# Side-chain choices in a minibinder against a Nocardia META domain

The surface covered by this 71-residue minibinder lay across several strands and loops of a META domain-containing protein from Nocardia. It offered exposed aromatic and aliphatic side chains, a loop with backbone available for hydrogen bonding, and charged residues around the rim.

Target sequence: MQDSDLWGHRYVSSSVTENGRPRFLLRGTRITLWFVDETRRLSAHAGANTVMFEVDADSGVLKTRSPFSTVLSYPPEFADQDSWLTEFLLLAPTWTTTGDGTLILSDDRIRIELQQTADCP

Starting binder sequence: QIYAGLTREQAVKILEKVAERVPKDGSPVFRISPDNPAYRKAFKEVAKELLGEDPDVVDIFMRVVFRKLAQ

All structures and shifts in binding were computed, and none was checked by experiment. Below, binder residues are given by position, while names such as W34 always belong to the target. The parent sequence is the best design at the time of each trial.

## 1. Positions 9, 13, 15 and 32

The first trial combined E to R at position 9, K to I at 13, L to V at 15 and I to K at 32. The glutamate had touched W34, the lysine had formed a salt bridge with E38, and both aliphatic residues had rested on F68. The variant ranked worse, and no reliable complex emerged. Lost pairing with E38 or poorer packing on F68 may have contributed.

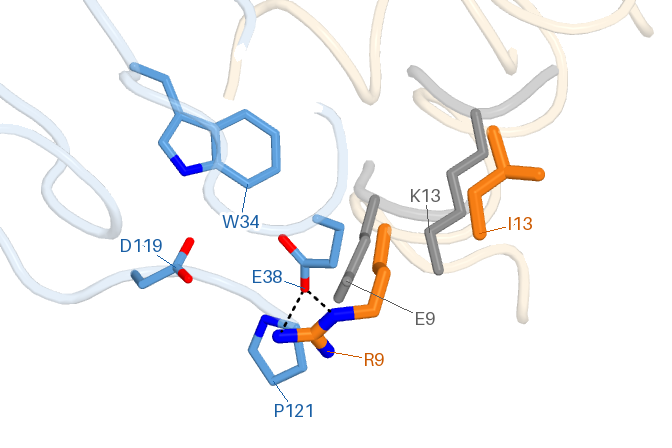
E to R at position 9 and K to I at 13, with old side chains gray, new ones orange and target residues, including W34 and E38, blue. The close-ups each come from a single predicted structure, whose polar contacts are dashed; only those that persist from model to model count as bonds in the text.

## 2. Position 66

F to L at position 66 altered a residue of the binder's third helix that lay against T70 and L72. Leucine came out behind in the prediction. Its binding mode was uncertain, so the contacts offered no explanation.

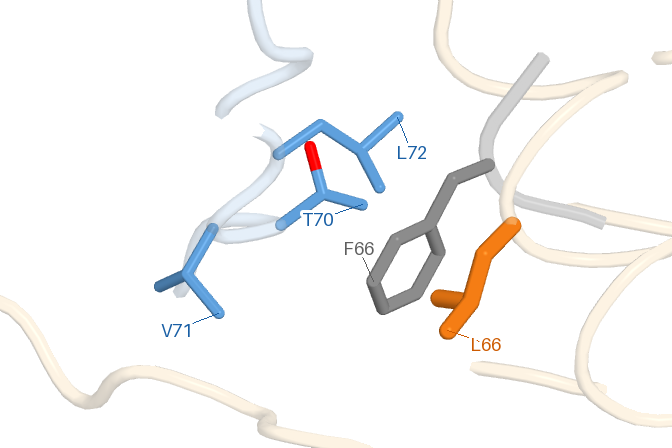
F to L at position 66, beside T70, V71 and L72.

## 3. Positions 12, 15, 31 and 32

The replacements were V to K at position 12, L to G at 15, R to Y at 31 and I to K at 32. Position 12 had contacted W34 and M52, positions 15 and 32 F68, and position 31 V71. This variant ranked worse and could not be placed reliably. Lysines on nonpolar surface and a glycine within a helix were plausible costs, though none was isolated.

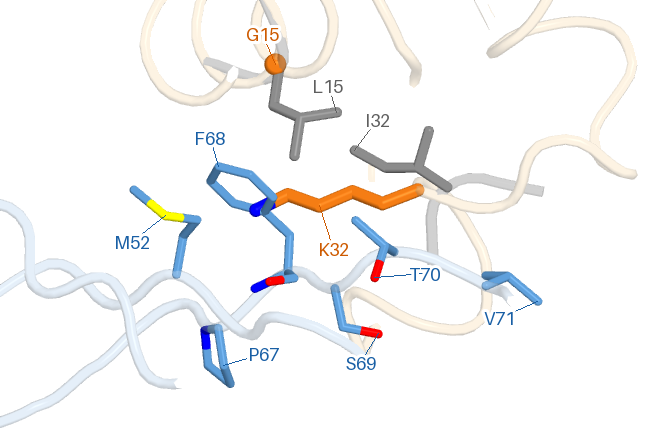
I to K at position 32 and L to G at 15, overlaid on the parent's pose near M52, F68 and S69.

## 4. Position 30

F to D at position 30 changed a binder loop residue that leaned on F68 and made backbone hydrogen bonds with P67 and S69. The replacement was expected to reduce affinity, and it left the binder's placement unresolved. A short, negative side chain probably made a poor neighbor for the F68 ring.

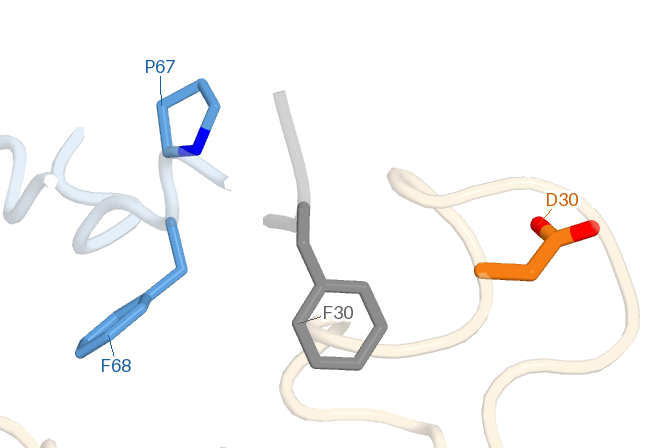
F to D at position 30, overlaid on the parent's pose beside P67 and F68.

## 5. Position 8

In the binder's first helix, R to Q at position 8 replaced an arginine that touched W34 and sat near R10. The variant ranked far better and became the parent sequence. Glutamine kept the W34 contact and hydrogen-bonded to R10, while the glutamate at position 9 gained a salt bridge to R10. Exchanging repulsion between positive charges for a polar partnership was the likely benefit.

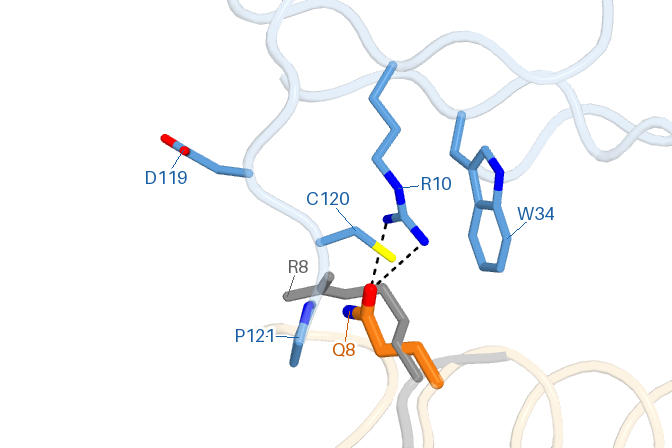
R to Q at position 8, with R10 and W34.

## 6. Positions 16, 30, 32 and 67

This trial joined E to D at position 16, F to K at 30, I to M at 32 and R to G at 67. The glutamate had bonded to T39 and R41, positions 30 and 32 had lain against F68, and the arginine had grazed L72. The combination came out far behind in the prediction. Without a dependable structure, the loss could not be traced to any one replacement.

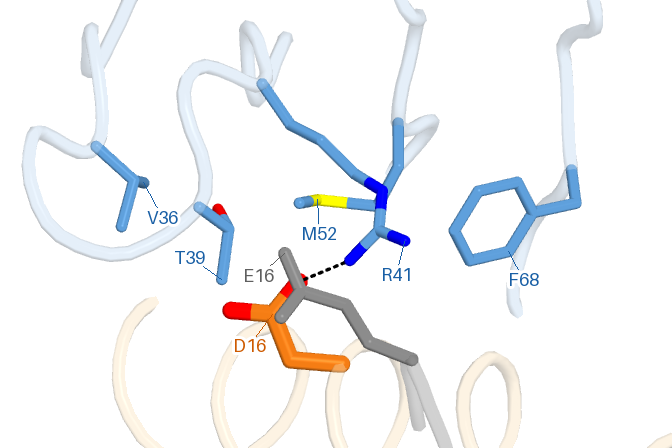
E to D at position 16, near T39, R41 and F68.

## 7. Positions 25, 30, 34 and 66

D to E at position 25 accompanied F to R at 30, P to A at 34 and F to N at 66. Position 25 had lacked a lasting contact, 30 had touched F68, 34 V71, and 66 the stretch from T70 to L72. The variant ranked worse. Arginine preserved the contacts at position 30, alanine lost V71, and asparagine hydrogen-bonded to A48, T50, T70 and Y74. Those bonds evidently did not offset the combined costs.

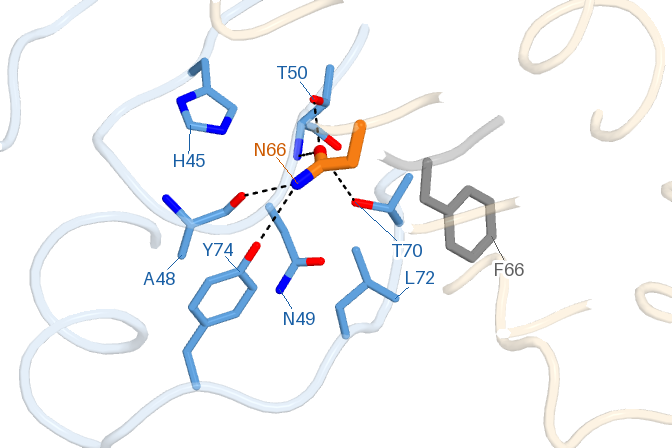
F to N at position 66, among A48, T50, T70, L72 and Y74.

## 8. Position 16

E to V at position 16 replaced the glutamate that hydrogen-bonded to T39 and formed a salt bridge with R41. Valine came out ahead in the prediction and was carried forward. It still packed against both residues, while position 12 gained packing on T39 and position 13 on E38. A compact nonpolar group may have let the helix settle more snugly, without the cost of stripping water from a carboxylate.

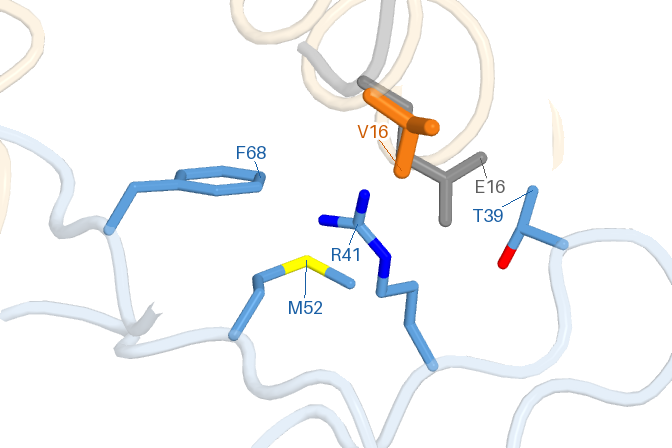
E to V at position 16, beside T39 and R41.

## 9. Position 66

F to N at position 66 was now made alone, replacing the ring that covered T70, V71 and L72. It ranked far worse. Asparagine hydrogen-bonded to A48 and T50, but position 34 lost V71 and position 67 lost L72. Burying an amide beside this largely nonpolar stretch probably cost more than its bonds returned.

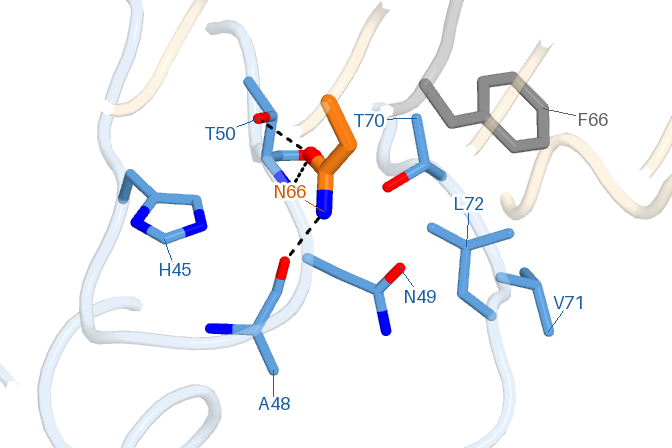
F to N at position 66, with A48, T50, V71 and L72.

## 10. Positions 24, 32, 67 and 69

The replacements were K to H at position 24, I to L at 32, R to M at 67 and L to H at 69. The old side chains had contacted S66, F68, L72 and T50, respectively. Together the changes were expected to reduce affinity greatly. Leucine preserved the contacts at position 32, but the S66 hydrogen bond vanished, methionine only brushed L72, and position 69 left T50 for a marginal contact with H45. Several losses may have added up.

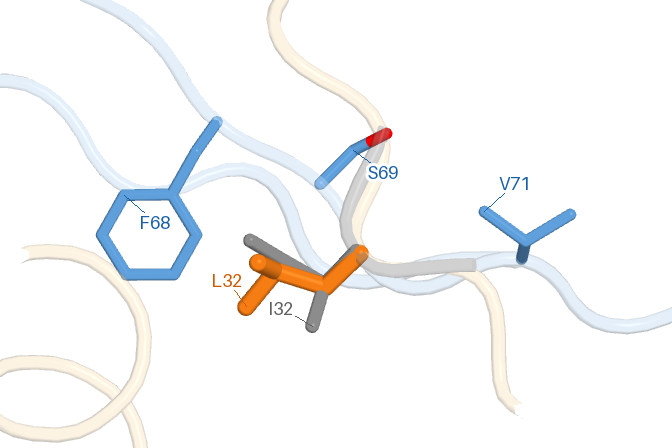
I to L at position 32, near F68, S69 and V71.

## 11. Position 30

F to R at position 30, by itself, changed the residue lying on F68 and paired with the backbone of P67 and S69. Arginine ranked better and entered the parent sequence. The contacts were unchanged and did not explain the gain. Given the result with aspartate, a long, positive side chain may suit this site.

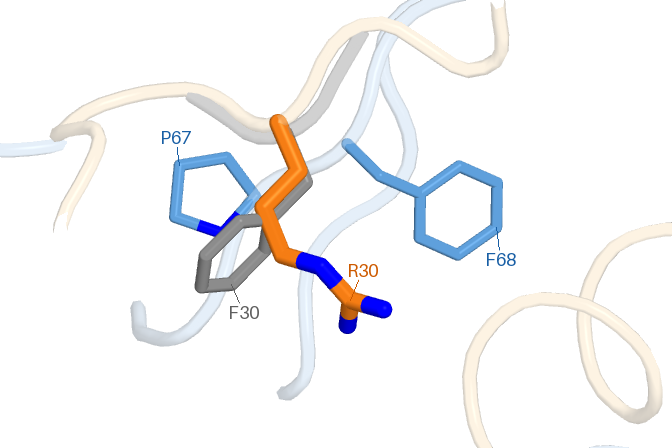
F to R at position 30, beside P67 and F68.

## 12. Position 1

Q to D at position 1 altered the binder's N terminus, which had no persistent target contact. The variant ranked about level and was not kept. Aspartate likewise stayed clear of the target.

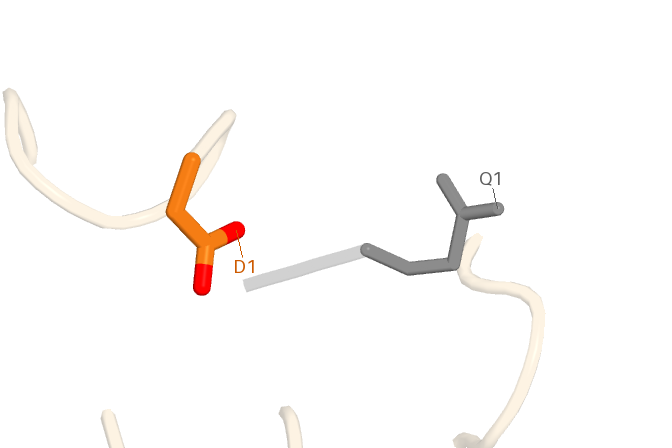
Q to D at position 1, with the old binder overlaid on the new pose and no target residue near enough to draw.

## 13. Positions 9, 21, 33 and 66

E to L at position 9 came with R to K at 21, S to T at 33 and F to A at 66. Position 9 had touched W34, 21 nothing consistently, 33 V71 faintly, and 66 T70 through L72. Predicted affinity was essentially unchanged, and the parent sequence stayed. Leucine met E38, position 13 lost its salt bridge, and alanine still reached T70 and L72. The ring was therefore dispensable in this combination, although compensation by the other replacements remained possible.

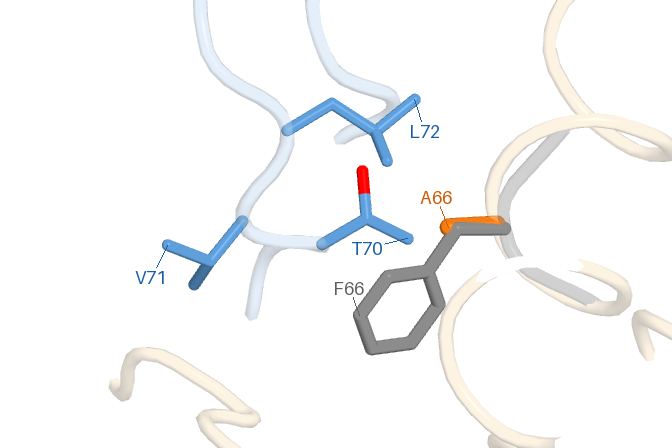
F to A at position 66, against T70, V71 and L72.

## 14. Position 9

Taken alone, E to L at position 9 replaced the glutamate resting on W34. It came out about even in the prediction and was not retained. Leucine packed against E38, which lost its salt bridge to position 13, so the two effects may have cancelled.

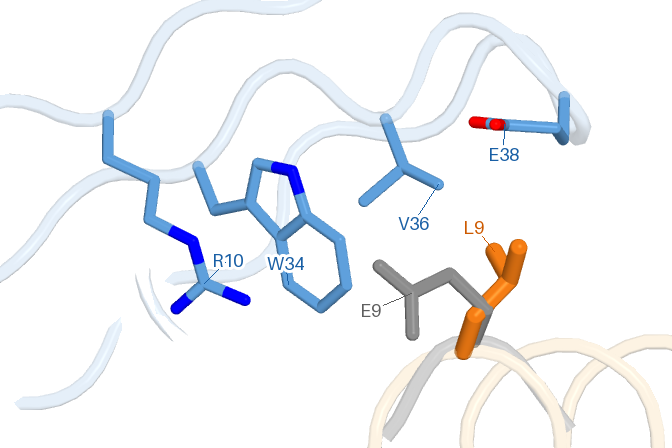
E to L at position 9, with R10, W34 and E38.

## 15. Position 54

D to S at position 54 changed a binder loop residue with no regular target partner. The ranking hardly moved, and the parent sequence stood. Serine did not engage the target either.

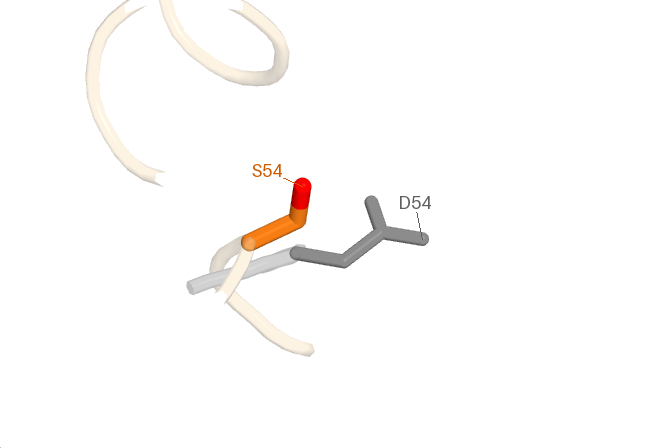
D to S at position 54, with no target residue close enough to show.

## 16. Positions 1, 9, 15 and 54

This trial combined Q to D at position 1, E to L at 9, L to M at 15 and D to S at 54. Of these, only positions 9 and 15 had held contacts, with W34 and F68 respectively. The set was expected to enhance affinity, and all four replacements were kept. Methionine spanned M52, F68 and T70, and the leucine at position 9 touched W34 and E38. Because the other three replacements had been neutral singly, methionine's longer, flexible side chain was the likeliest contributor, but it was never tested alone.

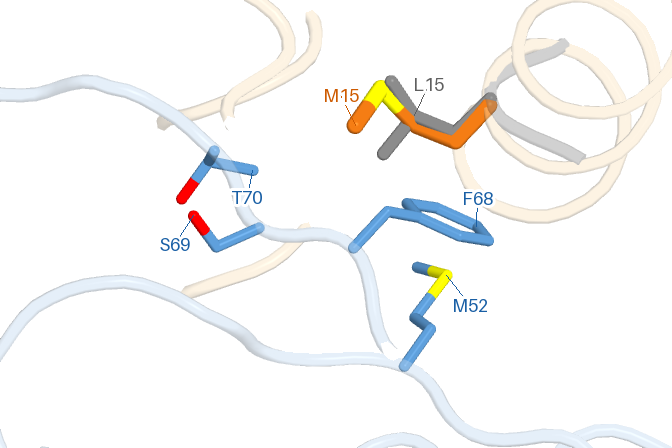
L to M at position 15, among M52, F68 and T70.

## 17. Position 30

R to K at position 30 exchanged the arginine on F68 for another positive residue. Lysine ranked about the same and was not adopted. It kept the packing and backbone bonds, although position 24 lost both its hydrogen bond to S66 and its closeness to the like-charged R65. Either long, basic side chain appeared acceptable.

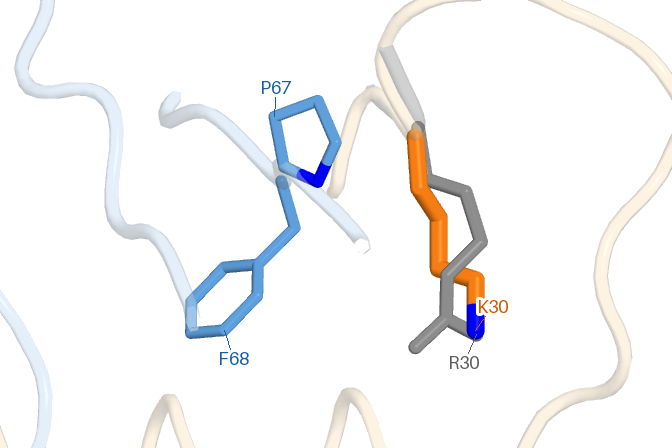
R to K at position 30, beside P67 and F68.

## The overall best design and what the target favors

The design from trial 16 was the overall best, ranking far better than the start, with a confidently predicted interface. It carried D at position 1, Q at 8, L at 9, M at 15, V at 16, R at 30 and S at 54.

Final binder sequence: DIYAGLTQLQAVKIMVKVAERVPKDGSPVRRISPDNPAYRKAFKEVAKELLGESPDVVDIFMRVVFRKLAQ

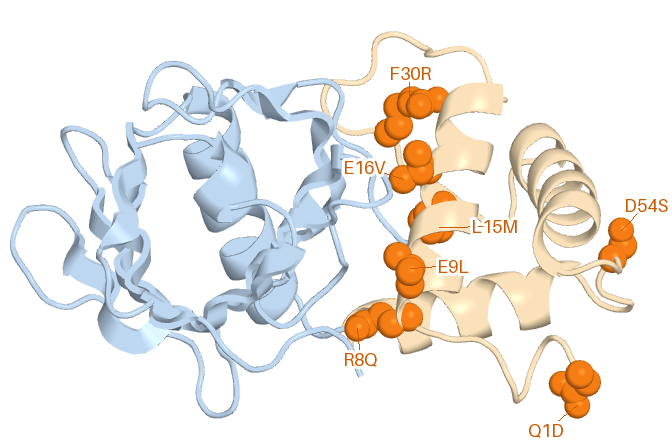
The final complex, with the target pale blue, the binder pale orange and side chains that differ from the start as orange spheres.

Along the binder's first helix, the predictions favor a neutral hydrogen-bonding residue at position 8 facing R10, and a compact nonpolar one at 16 against T39 and R41. Hydrophobic residues at 12 and 15 cover W34, M52 and F68, though these positions were only varied in groups. In the binder's loop, the favored arrangement pairs the backbone of positions 30 and 32 with P67 and S69, with arginine or lysine at 30 and isoleucine retained at 32. On the third helix, phenylalanine is the best-supported choice at 66 for T70 through L72, with leucine retained at 69 against T50 and M52.

The predictions argue against arginine at position 8, aspartate at 30, and asparagine or leucine at 66. More tentatively, they also disfavor lysine at 12 or 32, where its charge would meet the target's nonpolar surface.